Designing a minibinder against a surface-adhesin protein E-like domain

The target is a surface-adhesin protein E-like domain-containing protein from Cyanobacteriota.

Target sequence: MNLIKYSAALLSSAVLLTANGAIAQSAQWTRITENSVKDRFFVDASSVQRNGSIVWYWEYREFPEANNALLDVKVDQPVHGAVMRWSADCSNGSQRLRKVNAYTTNRKLIQKFDYGNDGMLIQPKAGSSTRKVMEYVCQLPQKR

Starting binder, the first reference: MDDDDAIRFLEDELSSIISSDDRTEEEIALELRSLLRAVAAASKGNKKGQKLLGKILIAYFQYV

Computed backbone of the complex, before any changes:
Amino acid sequence: MNLIKYSAALLSSAVLLTANGAIAQSAQWTRITENSVKDRFFVDASSVQRNGSIVWYWEYREFPEANNALLDVKVDQPVHGAVMRWSADCSNGSQRLRKVNAYTTNRKLIQKFDYGNDGMLIQPKAGSSTRKVMEYVCQLPQKR
Amino acid sequence: MDDDDAIRFLEDELSSIISSDDRTEEEIALELRSLLRAVAAASKGNKKGQKLLGKILIAYFQYV
Repeated sequence: MNLIKYSAALLSSAVLLTANGAIAQSAQWTRITENSVKDRFFVDASSVQRNGSIVWYWEYREFPEANNALLDVKVDQPVHGAVMRWSADCSNGSQRLRKVNAYTTNRKLIQKFDYGNDGMLIQPKAGSSTRKVMEYVCQLPQKR
Repeated sequence: MDDDDAIRFLEDELSSIISSDDRTEEEIALELRSLLRAVAAASKGNKKGQKLLGKILIAYFQYV
């Protein structure tokens, strides 16, 4: 048995995942919550990275009604899905939106947005779906 | 209505939505989504409108 999976796979997976849009191929989407208009909120628990109180994670949101308003720029196609990257500070309950990949029907990519350090910083309200997802990832046992 | 009056009106709408005692967080989020569409349509070429759009978007993500 090769230990290559531990060392080489991590390095190769990181490179390959970055190159191939890792969210779509390797994601294990866990449904966390659904709101009253049937928006669905998923996390890829296997992609969660923790550094101290800061947790980086990928979220997928699915919208039965088009939700173009979640973007700060106009796009011409109806947005029915969004893969989002967040960094959450589990010590104070804030999180920053780092990336959005917007999808139309049948999960066809519309556009990718990379906000980096300029992304919105939010404090999700207690009881919101956004808060439930953040609490889920903050409470996950982190693999080394 | 001039631009400053329109912006004050939309700011008052935002404050009314988020201060509501009779709405759930989900209902607030849906009203904020509707407000975002209205502000986006009205705020072209208006720096104050664009700042308000960002403020509403932050609120939307906090409540959804």

Nothing here is measured; every structure and every effect on binding is a prediction.

1. In the binder's third helix, Y60 hydrogen-bonds to target N67. What does Y60H do? Result: The mutation is predicted to impair binding severely, and the reference stays. H60 rests against target L70 and makes no bond to N67, probably because histidine cannot reach as far as the tyrosine hydroxyl.

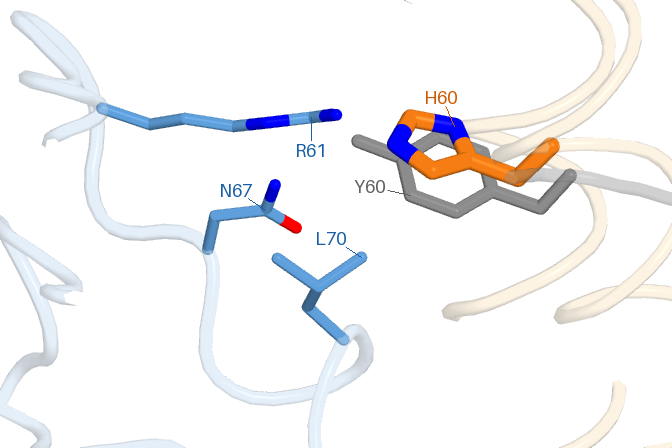
Y60H near target R61, N67 and L70, with the old side chain gray, the new one orange and target residues blue. In every panel, a dashed line is a polar contact in that particular model; the discussion ignores those that don't recur across predictions.

2. Binder L36, in the second helix, lies against target A69. How does L36S fare? Result: The mutant comes out ahead in the prediction and becomes the reference. Serine still touches A69. Elsewhere, binder E25 gains hydrogen bonds to target S129 and binder E26 meets target V37, while binder F61 leaves target M120. A smaller side chain may let the helix settle more favorably.

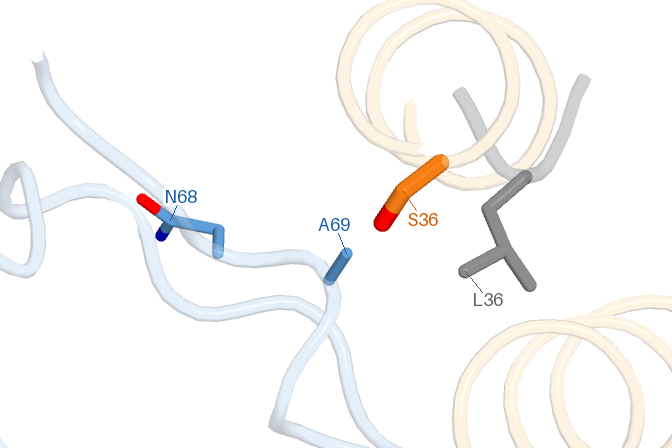
L36S beside target N68 and A69.

3. E26, in the binder's second helix, touches target V37 and hydrogen-bonds through its backbone to target S36. What follows from E26M? Result: A large drop in affinity is expected, so glutamate stays. M26 leans on target N35 instead. Binder F61 regains target M120, but binder E25 and A40 lose target S129 and K74, respectively. The long hydrophobic side chain may shift the helix along this partly polar surface.

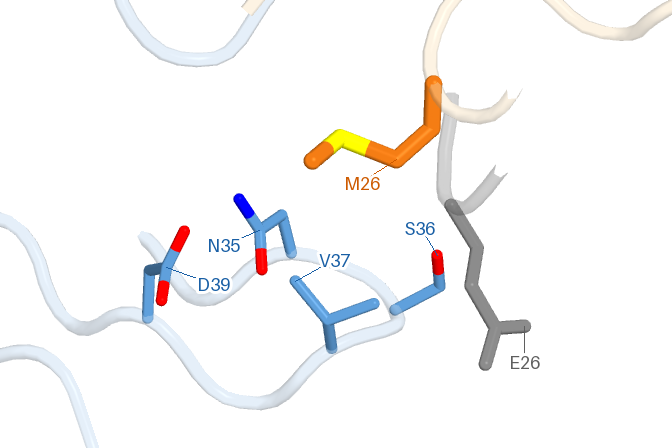
E26M with target N35, S36, V37 and D39.

4. In the binder's second helix, E25 hydrogen-bonds to target S129, and R33 forms a salt bridge with target D39 and touches N67. Binder Y60 bonds to both D39 and N67 and contacts target A69. What happens with E25T, R33W and Y60F together? Result: The mutant falls far behind in the prediction and is dropped. It cannot be placed reliably on the target, so its contacts are unknown. Removing both the charge and the hydroxyl that engage D39 is a plausible cause, though no mutation is isolated.

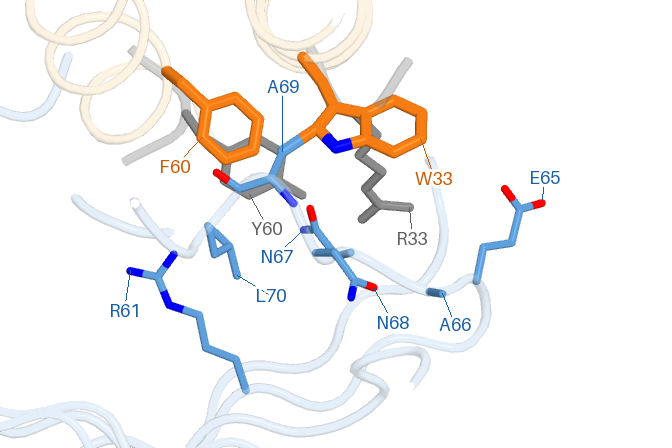
R33W and Y60F with target R61 and the loop from E65 to L70.

5. Binder F61, in the third helix, sits among target R61, L70, M84, W86 and I122, its backbone bonded to T130. What is the effect of F61L? Result: Predicted binding is about the same, and the reference stands. Leucine keeps W86, I122 and the backbone bond, while binder E25 switches from target S129 to target S36. This largely hydrophobic pocket apparently does not require an aromatic ring.

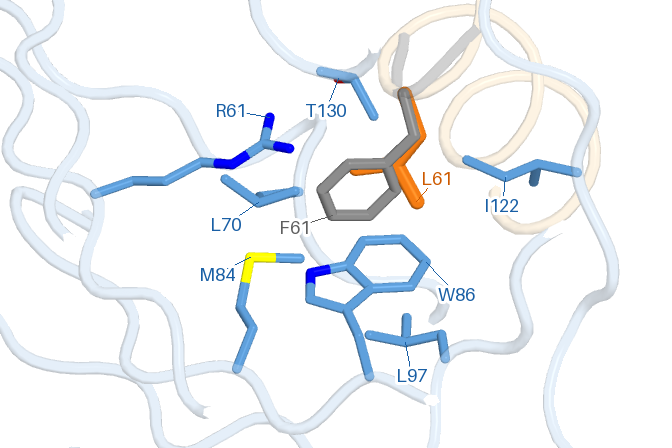
F61L among target R61, L70, M84, W86, L97, I122 and T130.

6. L57, in the binder's third helix, contacts target L70, L71, D72, L97 and M120. Where does L57A leave the design? Result: The mutation is expected to enhance affinity and joins L36S in the reference. Alanine retains only L70 and M120, but binder F61 now reaches target L97, binder L53 meets target K74, and binder Y60 bonds to target R61 in place of D39. Less bulk may let the neighboring residues seat better, outweighing the lost contacts.

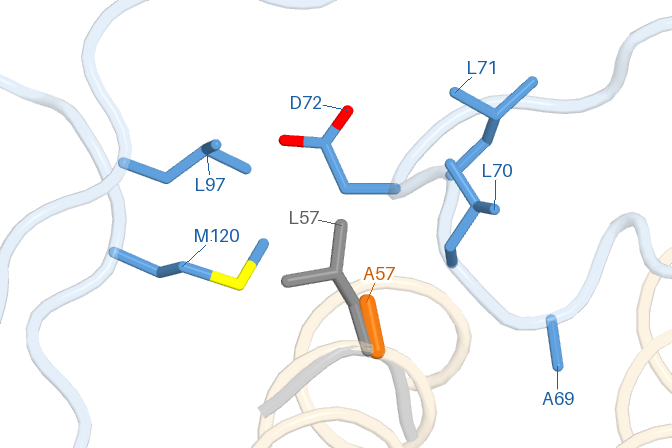
L57A with target L70, L71, D72, L97 and M120.

7. Binder K48, in the third helix, has no lasting contact with the target. What does K48R bring? Result: The prediction is essentially level, and lysine stays. Arginine also remains clear of the target, although some contacts shift elsewhere. Exchanging one positive residue for another outside the interface probably matters little.

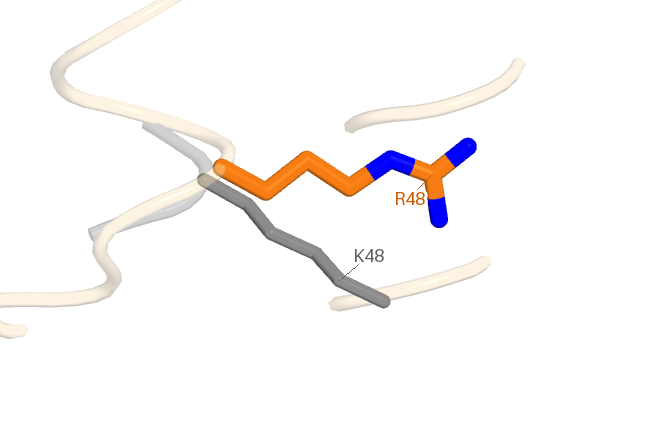
K48R, with no target residue near enough to draw.

8. R37 and A41, in the binder's second helix, make no consistent target contact, and G54, in its third, only grazes target D72. How do R37E, A41E and G54K perform together? Result: They are predicted to improve binding, and all three enter the reference. E37 forms a salt bridge with target K74, K54 lies along target M120, and E41 stays free. Charge pairing and packing by lysine's hydrocarbon stem could both help, but their contributions cannot be separated.

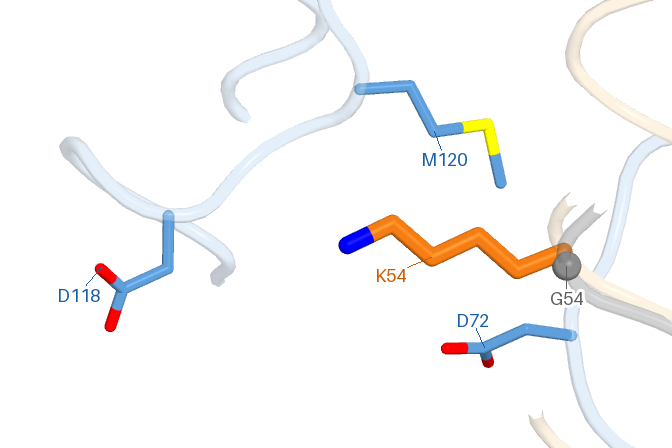
G54K near target D72, D118 and M120.

9. Binder A40, in the second helix, touches target K74, whereas binder S16 in the first helix and K44 in a loop have no stable target partner. What comes of S16A, A40G and K44L? Result: The combination is expected to reduce affinity and is set aside. G40 scarcely reaches K74, and A16 and L44 gain no contacts. Glycine may cost both packing and helix stability, though the other mutations could contribute.

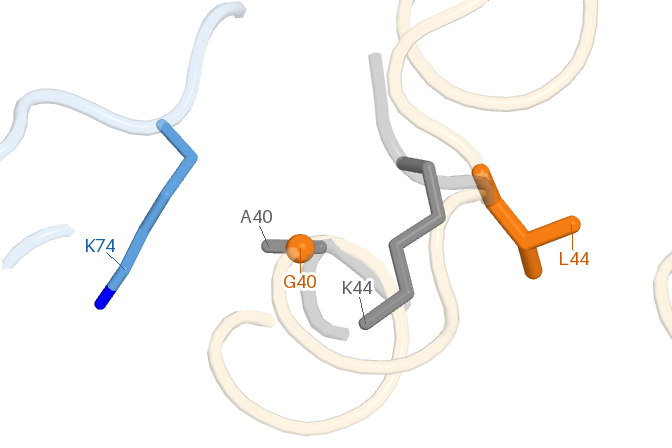
A40G and K44L with target K74.

10. Y63, at the end of the binder's third helix, rests on target K125. Does Y63H alter the outcome? Result: Modelled affinity hardly moves, so the reference is unchanged. Histidine also rests on K125, and binder V64 adds a backbone hydrogen bond to target T130. Either ring seems an adequate surface for the lysine.

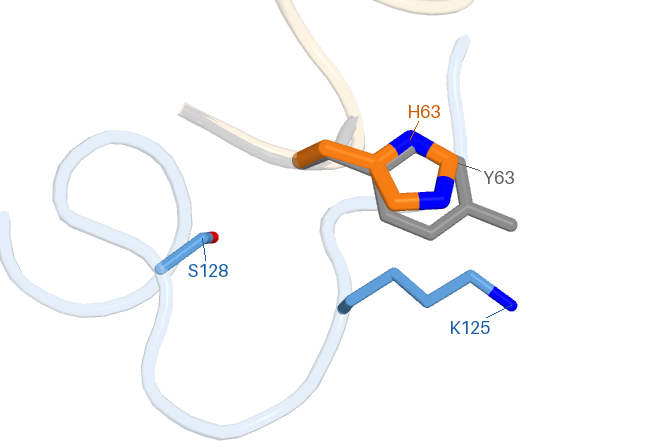
Y63H beside target K125 and S128.

11. In the current reference, binder Y60 hydrogen-bonds to target D39 and N67 and touches A69. How does Y60R compare? Result: It comes out far behind in the prediction, and tyrosine stays. R60 makes a salt bridge with D39 but brings its positive charge close to target R61. Binder R33 loses D39 and N67, and binder E37 loses its bridge to target K74. Repulsion and competition for D39 probably outweigh the new pairing.

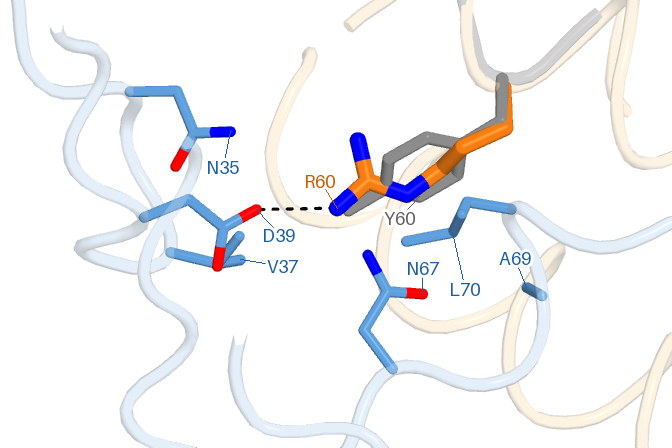
Y60R with target D39, N67, A69 and L70.

12. Binder F61 now contacts target R61, L70, M84, W86, L97, M120 and I122, and still bonds to T130. What does F61N do in this pocket? Result: The mutant draws about even in the prediction and is not adopted. Asparagine gives up M84 and L97 but hydrogen-bonds to target R61 and the backbone of L70, keeping the other contacts. These polar bonds may compensate for the reduced packing.

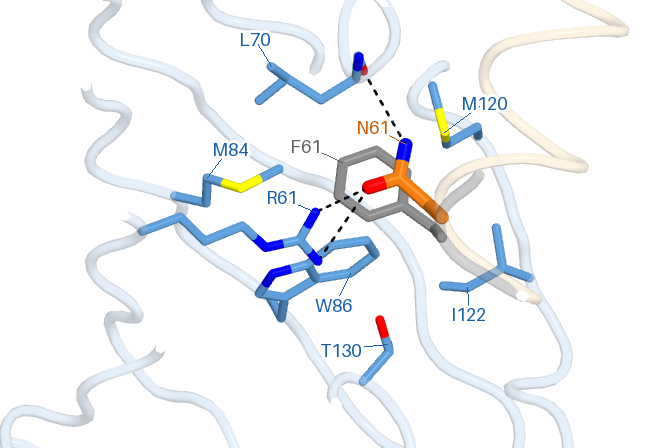
F61N among target R61, L70, W86, M120, I122 and T130.

13. In the binder's third helix, L53 touches target D72 and V73, and K54 touches target M120. The binder's last residue, V64, shares a backbone hydrogen bond with target S129. What do L53I, K54R and V64G produce? Result: They are expected to reduce affinity sharply, and none is kept. I53 loses V73, yet R54 adds a salt bridge to D72 and a bond to the backbone of target D118, and G64 adds bonds to target T130. Binder E25 and A29 detach from target S36 and V37. These mixed changes do not readily explain so large a loss.

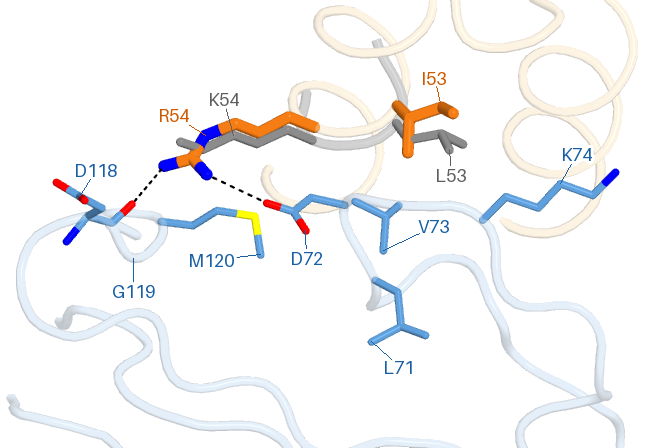
K54R and L53I near target D72, V73, D118 and M120.

14. Binder A40 touches target K74, binder F61 fills the pocket around target W86, and binder Y63 meets target K125. How does a mutant with A40E, F61W and Y63R fare? Result: It is predicted to bind less well, and the reference holds. E40 touches K74 without forming a salt bridge, and binder E37 loses its own. W61 keeps most pocket contacts and bonds to the backbone of target L70, while R63 puts a positive charge beside K125. Repulsion, the lost bridge or tryptophan's bulk could each contribute.

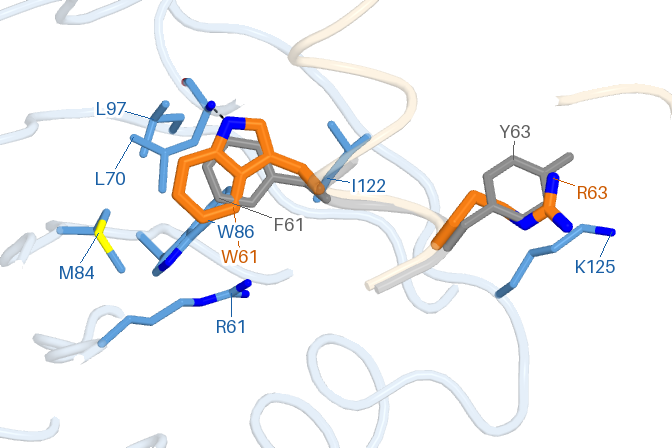
F61W and Y63R with target R61, L70, W86, I122 and K125.

15. Binder A57 contacts target L70 and M120. Further along that helix, Q62 touches target I122 and Q123 and bonds to the backbone at Q123 and K125, and binder Y63 lies on K125. What is the effect of A57G, Q62D and Y63V? Result: Together they are predicted to impair binding and are discarded. G57 only brushes target A69 and M120, D62 keeps the hydrogen bonds but loses I122, and V63 still meets K125. Thinner packing and a less stable helix are plausible causes, with no single mutation clearly responsible.

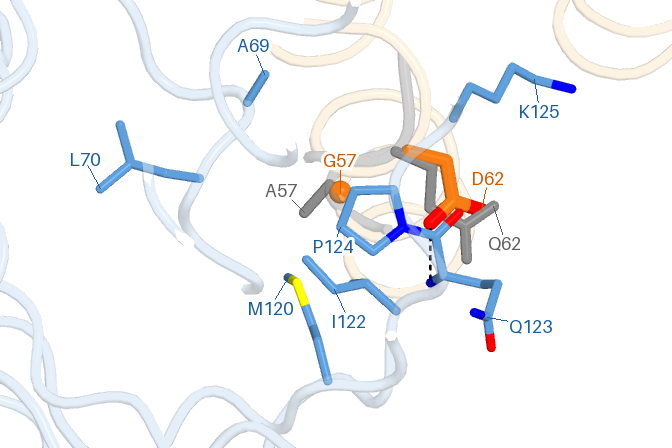
Q62D and A57G with target L70, M120, I122, Q123 and K125.

16. Binder E26 still touches target V37 and bonds through its backbone to target S36. What happens with E26G? Result: Expected affinity is roughly unchanged, and the reference keeps glutamate. Glycine makes only glancing contact with those residues, and binder E25 moves its bonds to target S129. The glutamate side chain thus seems dispensable, suggesting that E26M suffers from the added methionine more than from the missing charge.

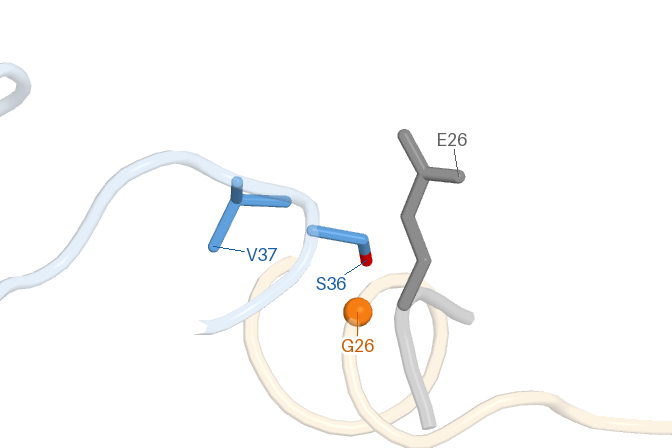
E26G beside target S36 and V37.

17. The ring of binder F61 spans the pocket formed by target R61, L70, M84, W86, L97, M120 and I122. How does F61T compare? Result: Threonine comes out behind in the prediction and is not carried forward. It holds W86, M120, I122 and the backbone bond to target T130. Leucine also sheds contacts without penalty, so that loss alone is no explanation. Threonine may suffer because it offers neither leucine's hydrophobic bulk nor asparagine's hydrogen bonds, and its branching next to the backbone suits helices poorly.

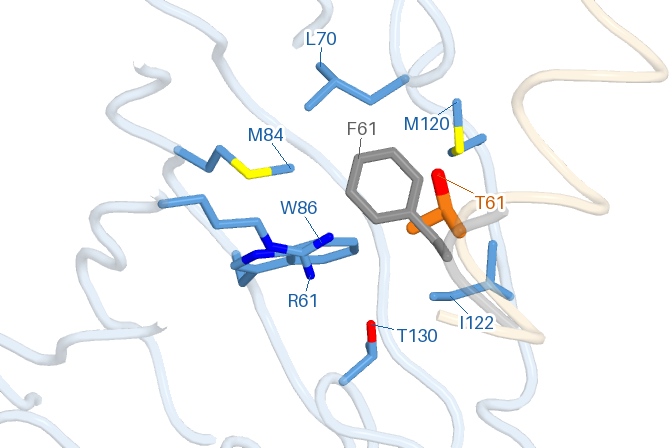
F61T among target R61, L70, M84, W86, M120, I122 and T130.

18. Q50, in the binder's third helix, lies against target V73. What does Q50I do? Result: The prediction shows no clear difference, and glutamine stays. Isoleucine leaves V73 and just skims target D72, which suggests that the original contact contributes little.

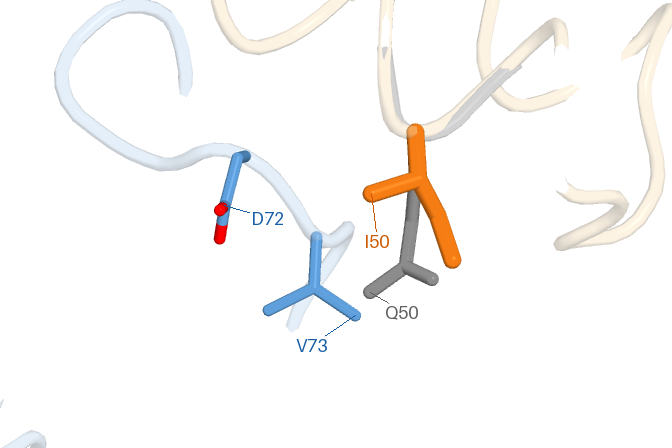
Q50I near target D72 and V73.

The best design is mutant 8, carrying L36S, R37E, A41E, G54K and L57A. It comes out far ahead of the starting binder in the prediction, and its interface is modelled with confidence.

Final sequence: MDDDDAIRFLEDELSSIISSDDRTEEEIALELRSLSEAVAEASKGNKKGQKLLKKIAIAYFQYV

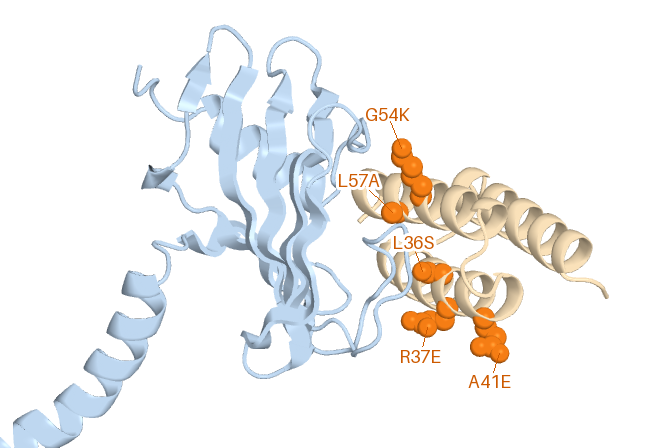
The final complex, with the target pale blue, the binder pale orange and side chains that differ from the start as orange spheres.

The predictions favor an interface carried by the binder's second and third helices. They prefer tyrosine at binder position 60, which works alongside R33 to engage target D39 and N67. At binder position 61, phenylalanine fills the pocket around target W86, and leucine or a hydrogen-bonding asparagine does about as well. Beyond it, binder Q62 and V64 hydrogen-bond to the target's backbone, and tyrosine or histidine at binder position 63 suits target K125.

Small side chains are favored over leucine at two binder positions: serine at 36, facing target A69, and alanine at 57, facing target L70 and M120. Binder E37, E41 and K54 are favored as a set, supplying an acid for target K74 and a long side chain for target M120. Binder positions 48 and 50 tolerate the replacements tried.

The predictions argue against histidine or arginine at binder position 60, methionine at 26 and threonine at 61. Glycine at 40, 57 or 64 and arginine facing target K125 also call for caution, although each appears only alongside other mutations.